Substitutions in an antibody Fv against a DUF1269 domain-containing protein

The target was a DUF1269 domain-containing protein, possibly a single domain of it: MTAPVFAGPVDYAVFTFPLGASLHSGLLAVRERVSAGMIDVLDIDAVRRGDDDRGERMPLPEVLDVDHPDIQQLVAAQSFLLDDEDLTDIATELGASRYALVIVYEDRSLAPAAEAFALAGGLELFSGAMDIADLQTVVEKEDIS

The starting Fv, numbered sequentially along each chain, was: VH: QVQLVQSGAEVKKPGSSVKVSCKASGGSISSSAISWVRQAPGQGLEWMGWINPLLDNTNYAQKFQGRVIITADESSNTAYMELNSLKSEDTAVYYCAKDLPESEFPGSITLHYALEIWGQGTMVTVSS VL: DIVLTQTPLSLPVSLGDQASISCRSSQSRQGLLNGSVVHWYLQKPGQSPKLLIYKTSNRASGVPDRFSGSGSGTDFTLKISRVEAEDLGVYFCSQKGSSPSITFGAGTKLELK

The predicted pose of the binder on its target:
């Protein structure tokens, strides 16, 4: 079966935690968004600062409850998209007692609408991101006028 | 909006140390990483080091490793840069600067390395 | 270590001119999280540097839209569509190094003819 092309923007988030932190509730929340079709997880990594100050992947079972079925599905998304330069960029921000969780994801929140518009003969003309500060400026100008 | 106010100008002798303060107002010193950058008279900008108070992590430019200590004190909302074993070539204006603020995700790491907010600068003169 | 080469080092202009400043990096970053980007600052006489452009093309808050940035790989450009008196000063580009470090270019002085 042919997988669809990316439907929305691809982005990432990097979170930092003390060693021993429980990630369970946050990861279940991520899994719920995936199940709802709102995002697709493209990669997941745990990263720590190594002895030589380079970034090192931590084996996911060391930080995740891999016995939980929804967590197993997130682990299966691991695809190693970040190279050593990326891992080291993250690691050099961390203190010795912390690690990072990286999630690379596709935003699919508009995918069902985009599919319906395509069936109606619609085409995407363009798309992009907007800075909240720029939007606030526009809203404030209209209030003044 | 966050503002950074630095301590006043100093005249120092070679071999001594200087400690420059950088106090934040209108926001927290720990809301993003703080860099120290210096500028010798008539010269360009030179990055000295960085502290991320939330992650308790500090990084120094290799040129200054062993001579510079960068700290932050959240209770006084102030960052500090101490430069030891001063030489005449350390005569410069010293700036503190904050990286762009964090994203909307608490605890996430922002990899901007773009210095959005700058202190007014502190002139340090090293002369015998 | 990264070296950023700015050209020209001095750019004499008349008010209302277009201006273009180049920044060339000695290296191209390969990672996804921190691609090859630069940041641009203006330092007016007697003042602290001010961030103009971050991540190559994004204007910082309050920066007029006559400022624009572009580039990729190792070559980056700052353009001013119509120079005003408040734009005079020294422009610096910067880039993150391989470790947590920031490298600055030597600066380009924008000055009246």
């Amino acid at each position: 079966m042919t997988a669809p092309v990316f439907a929305g923007p691809v982005d990432y988030a990097v979170f930092t935690f003390p060693l021993g932190a429980s990630l369970h509730s946050g990861l279940l929340a991520v899994r719920e968004r995936v199940s709802a079709g709102m995002i697709d997880v493209l990669d997941i990594d745990a990263v720590r600062r190594g002895d030589d100050d380079r970034g090192e992947r931590m084996p996911l079972p060391e930080v995740l409850d891999v016995d939980h079925p929804d967590i197993q599905q997130l682990v299966a998304a691991q695809s190693f998209l970040l190279d050593d330069e990326d891992l080291t960029d993250i690691a050099t921000e961390l203190g010795a007692s912390r690690y990072a969780l990286v999630i690379v994801y596709e935003d699919r929140s508009l995918a069902p609408a985009a599919e319906a518009f395509a069936l109606a003969g619609g085409l995407e003309l363009f798309s992009g991101a907007m800075d909240i500060a720029d939007l606030q400026t526009v809203v404030e100008k209209e209030d003044i006028s | 909006q966050v503002q950074l106010v630095q301590s006043g100008a100093e005249v120092k002798k070679p071999g001594s140390s200087v400690k420059v303060s950088c106090k934040a107002s209108g926001g927290s010193i720990s809301s993003s990483a703080i860099s120290w950058v210096r500028q010798a008279p008539g010269q360009g900008l030179e990055w000295m080091g960085w502290i991320n108070p939330l992650l308790d992590n500090t990084n120094y430019a290799q040129k200054f490793q062993g001579r510079v200590i960068i700290t932050a004190d959240e209770s006084s909302n102030t960052a500090y840069m101490e430069l030891n074993s001063l030489k005449s070539e350390d005569t410069a204006v010293y700036y503190c600067a904050k990286d762009l603020p964090e994203s909307e995700f608490p605890g996430s790491i922002t990899l901007h390395y773009a210095l959005e907010i700058w202190g007014q600068g502190t002139m340090v003169t090293v002369s015998s | 270590d990264i070296v950023l080469t700015q050209t020209p080092l001095s750019l004499p202009v008349s008010l209302g001119d277009q201006a273009s400043i180049s920044c060339r990096s000695s290296q191209s970053r390969q990672g996804l999280l921190n691609g090859s980007v630069v940041h641009w600052y203006l330092q007016k006489p007697g003042q602290s540097p001010k961030l103009l452009i971050y991540k190559t093309s994004n204007r910082a808050s309050g920066v007029p839209d006559r400022f624009s940035g572009s580039g990729s790989g190792t070559d980056f450009t700052l353009k001013i569509s119509r120079v005003e008196a408040e734009d005079l000063g020294v422009y610096f580009c910067s880039q993150k190094g391989s470790s947590p470090s920031i490298t600055f270019g030597a600066g380009t002085k924008l000055e009246l003819k």

Nothing was measured experimentally; all structures and binding effects were computational predictions.

VH G107N replaced a CDR-H3 glycine whose backbone hydrogen-bonded to that of target T16. Predicted engagement of the target persisted essentially unchanged. The asparagine kept that bond and added another to T16 through its backbone, so its side chain probably contributed little. The starting design remained the parent sequence.

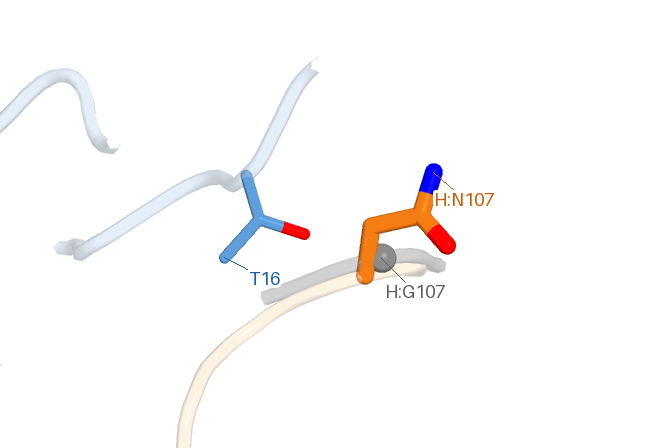
VH G107N beside target T16, with the old side chain gray, the new one orange and target residues blue. Only one of the repeated predictions is pictured each time, with dashes for its possible hydrogen bonds; the discussion ignores those that don't recur across predictions.

The next variant was VH L55S + VH N57K + VL L33V + VL K96H. VH L55 had rested against target T16, E93 and R98, and VH N57 had hydrogen-bonded to target R49, T92 and E93. VL L33 had nestled among target Y12, L82, D86 and I90, while VL K96 formed a salt bridge with target D89. I'd call this combination a predicted loser for binding. No reliable complex emerged, and the blame could not be assigned to one substitution.

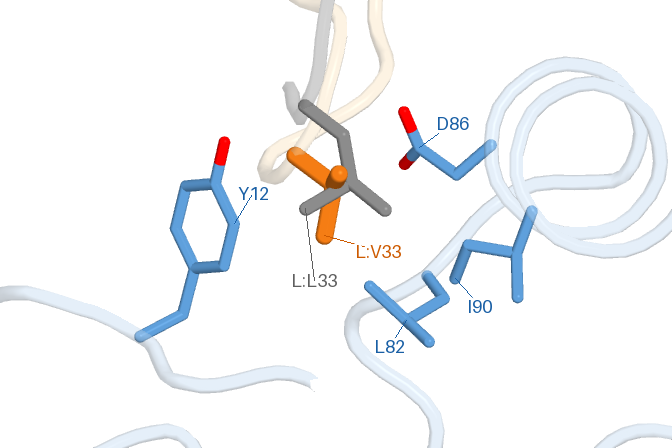
VL L33V with target Y12, L82, D86 and I90.

VH P106E + VH S108V + VL L33S + VL P100Y changed the same VL leucine, two VH residues that grazed target F15 and V14, and a VL proline lying against target T92. Compared with the parent sequence, it was predicted to reduce affinity greatly. Its placement was uncertain, but losing the leucine's hydrophobic contacts was one plausible cost.

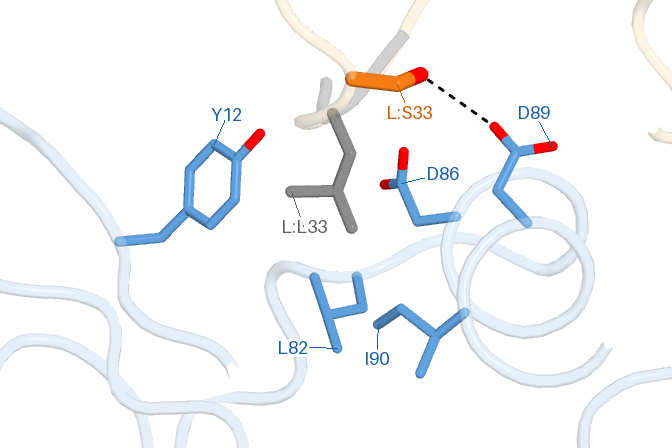
VL L33S with target Y12, L82, D86, D89 and I90.

VL R29G + VL P100W replaced an arginine salt-bridged to target E85 and D89, along with the proline beside target T92. Under this variant, the modelled interaction was strongly disfavoured, and no binding geometry could be trusted. Lost charge pairing, crowding by tryptophan, or both may have been responsible.

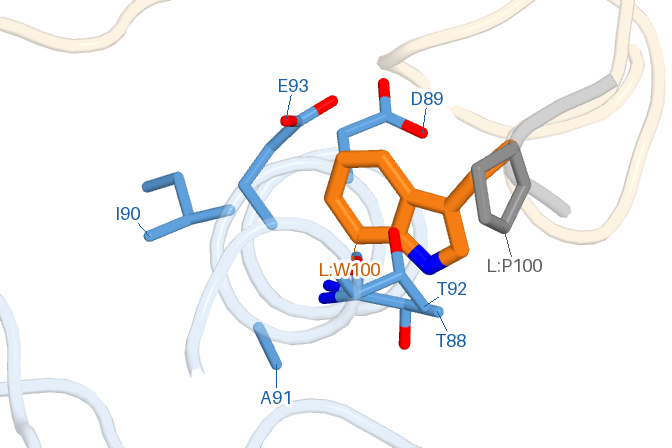
VL P100W overlaid on the parent sequence's pose, with target T88 through E93.

VL L33E changed only the CDR-L1 leucine among target Y12, L82, D86 and I90. Predicted engagement waned. There was no dependable structure to inspect, but a carboxylate would probably be poorly solvated in this largely hydrophobic patch and repelled by target D86.

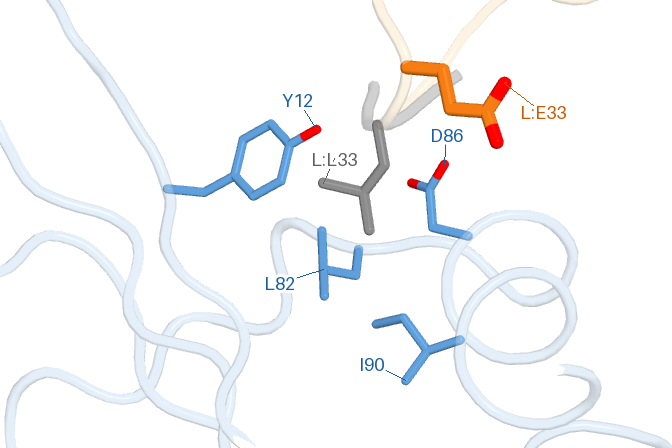
VL L33E with target Y12, L82, D86 and I90.

VL L33K put the opposite charge in that patch. I'd call it a loser for predicted binding, again without a settled orientation. Since both charges did worse, the likelier common cause was the loss of leucine's nonpolar fit.

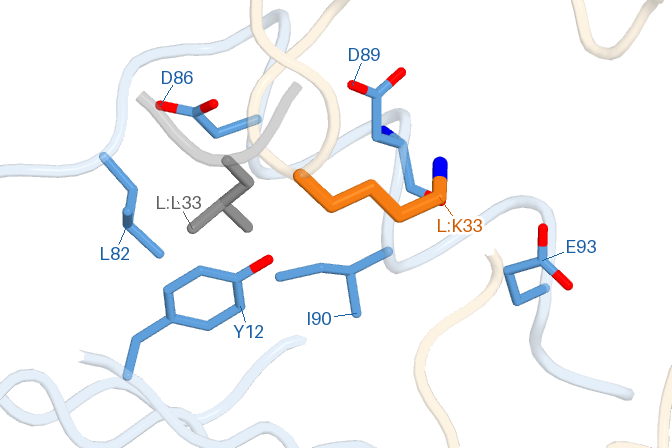
VL L33K overlaid on the parent sequence's pose, with target Y12, L82, D86, D89, I90 and E93.

VH L55A + VH P106F + VH I109F + VL G31S altered the VH leucine near target R98 and the proline near target F15. VH I109 had contacted target V14, T16 and E93, pairing backbones with V14, and the VL G31 backbone had bonded to target E85. The variant was predicted to reduce affinity. Its contacts were unresolved, though two added aromatic rings may have fitted poorly against the target's strand.

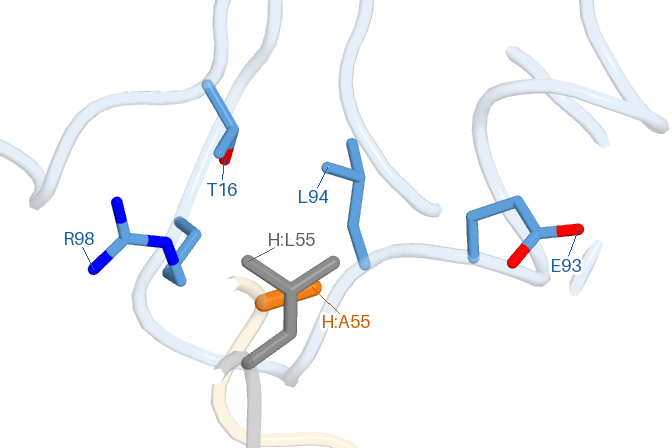
VH L55A with target T16, E93, L94 and R98.

VH N57L + VH L111F + VL G31S + VL K96S replaced the hydrogen-bonding CDR-H2 asparagine, a leucine that brushed target D89, the glycine at target E85 and the lysine paired with D89. Interaction was computed to be disfavoured. The complex was ill defined, so the loss of polar side-chain contacts was only a possible explanation.

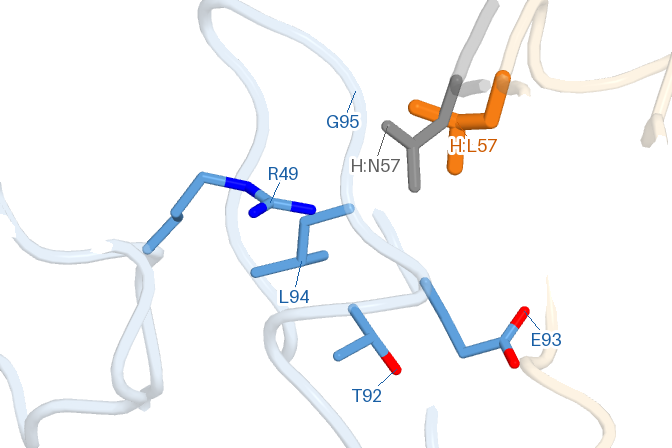
VH N57L with target R49 and T92 through G95.

VH N57H changed just the asparagine bonded to target R49 and the backbone of T92 and E93. Modelled engagement stayed about the same. Histidine lost the R49 bond but bonded to the backbone of target T92 and L94 and lay along E93 to G95. This looked like an even trade, and it was not carried forward.

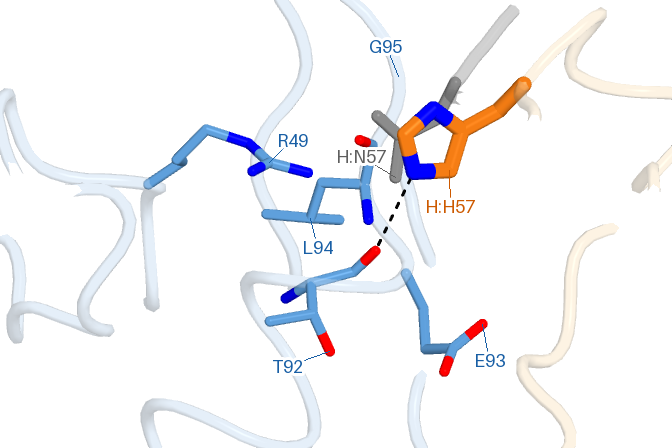
VH N57H with target R49 and T92 through G95.

VH N57Q + VH S108R lengthened that same amide side chain and replaced the serine that skimmed target V14. I'd call the pair an expected loser for binding. With no credible bound arrangement, contacts offered no explanation.

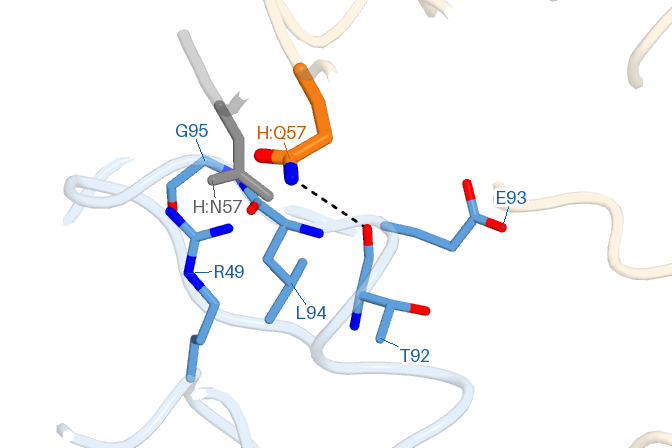
VH N57Q with target R49 and T92 through G95.

VH L55I moved the branch point of the side chain touching target T16, E93 and R98. It was predicted to roughly preserve affinity. Isoleucine still reached T16 and R98. Elsewhere, a new salt bridge from VL K96 to target E93 perhaps offset lost hydrogen bonds to target R49 and T16. The parent sequence was still the starting design.

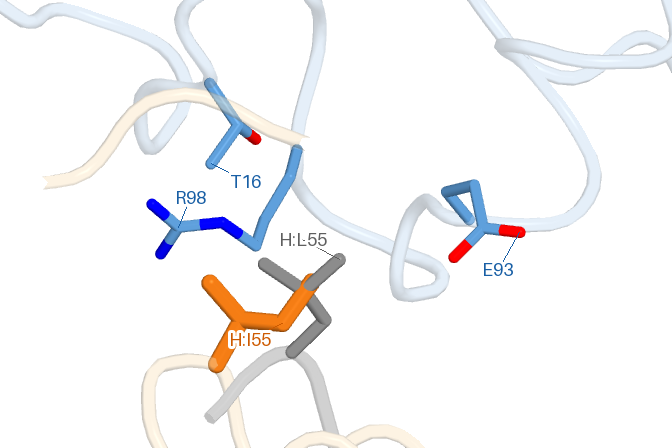
VH L55I with target T16, E93 and R98.

VL N34V replaced a CDR-L1 asparagine hydrogen-bonded to target D89. Under this variant, the predicted interaction was favoured. Valine leaned against D89 without the bond. A surface hydrogen bond competes with water and can be worth little, and the branched side chain may have steadied the loop, although the contacts alone did not explain the gain. VL N34V entered the parent sequence.

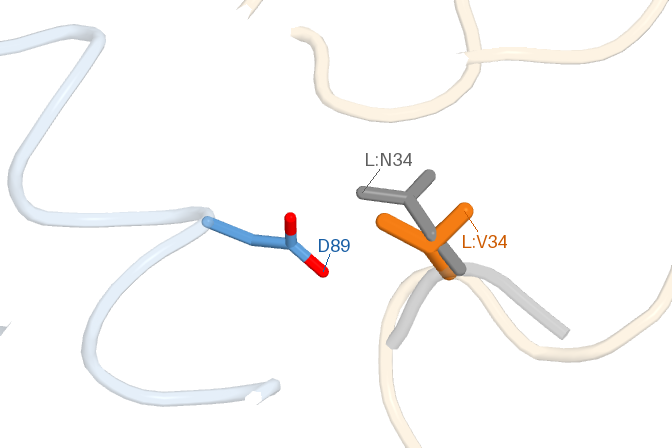
VL N34V with target D89.

VH E104R + VL Q30T changed a CDR-H3 glutamate lying against target I132 and a CDR-L1 glutamine whose backbone bonded to target E85. Computed engagement intensified. The arginine formed a salt bridge with target D11, while the threonine kept the E85 bond and added one to target D83. Both plausibly suited this acidic surface, but neither was tested alone. Both were carried forward.

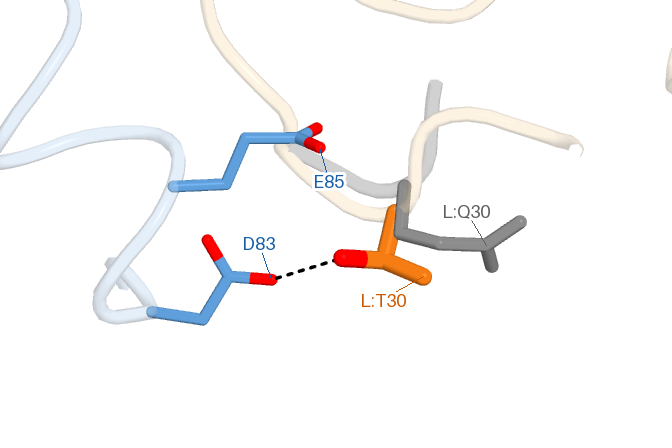
VL Q30T with target D83 and E85.

VH L55A + VH R104Y + VL G31I + VL L33W replaced residues that now contacted target T16, D11, E85 and the Y12 patch, respectively. I'd call this a heavy loser for predicted binding. The Fv could not be placed reliably. Removing the salt bridge or forcing bulk into CDR-L1 could each have contributed.

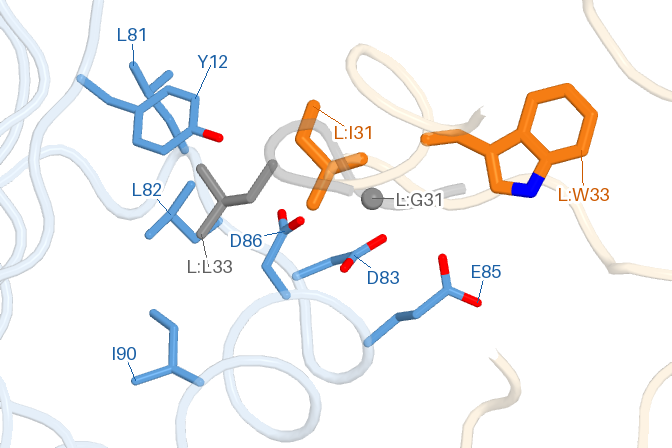
VL L33W + VL G31I overlaid on the parent sequence's pose, with target Y12, L81, L82, D83, E85, D86 and I90.

VH L55Q + VH Y113H + VL L32F + VL S98T involved four loops. VH L55 had touched target T16, VH Y113 had hydrogen-bonded to target E93 and the D89 backbone, VL L32 had rested on target L81, and VL S98 had only grazed target E85 and T88. Compared with the parent sequence, the variant was predicted to enhance affinity. Glutamine hydrogen-bonded to target T16 and R98 and paired backbones with G95, while histidine retained the bond to target E93. Phenylalanine covered both target L81 and L82, and threonine settled against target E85. Added polar bonds and broader hydrophobic contact probably helped, though no single substitution could be credited. All four were kept.

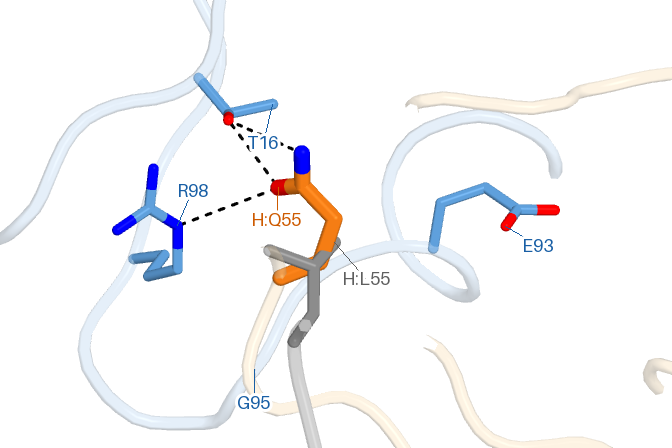
VH L55Q with target T16, E93, G95 and R98.

The best design overall therefore carried VH L55Q + E104R + Y113H and VL Q30T + L32F + N34V + S98T. It was predicted to bind far better than the start, with moderate confidence in the modelled interface.

Its sequence was: VH: QVQLVQSGAEVKKPGSSVKVSCKASGGSISSSAISWVRQAPGQGLEWMGWINPLQDNTNYAQKFQGRVIITADESSNTAYMELNSLKSEDTAVYYCAKDLPESRFPGSITLHHALEIWGQGTMVTVSS VL: DIVLTQTPLSLPVSLGDQASISCRSSQSRTGFLVGSVVHWYLQKPGQSPKLLIYKTSNRASGVPDRFSGSGSGTDFTLKISRVEAEDLGVYFCSQKGTSPSITFGAGTKLELK

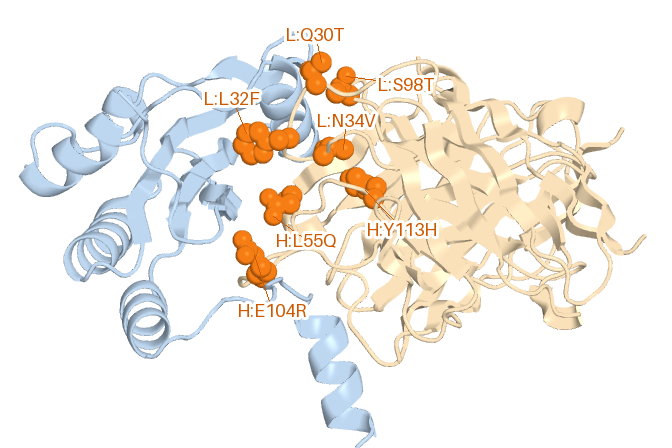
The final complex, with the target pale blue, the binder pale orange and side chains that differ from the start as orange spheres.

The predictions favoured a binder that met the target's acidic residues with positive charges and hydrogen-bond donors. VL R29 and K96 paired with the helix bearing target E85 and D89, VH R104 with target D11, VL T30 with target D83, and VH H113 with target E93. Nonpolar side chains suited the adjoining patches: leucine at VL 33 among target Y12, L82 and I90, phenylalanine at VL 32 over target L81 and L82, and VH F105 and I109 on target F15 and V14. Valine was preferred to asparagine at VL 34. In CDR-H2, VH 55 accommodated leucine, isoleucine or glutamine, and VH 57 accepted asparagine or histidine for bonding to the target's backbone.

The clearest thing to avoid was either charge at VL 33. On the weaker evidence of combined substitutions, the predictions also discouraged resizing that leucine, removing the basic residues, replacing VL G31, or adding bulk at VL P100 and at VH P106, S108 and I109.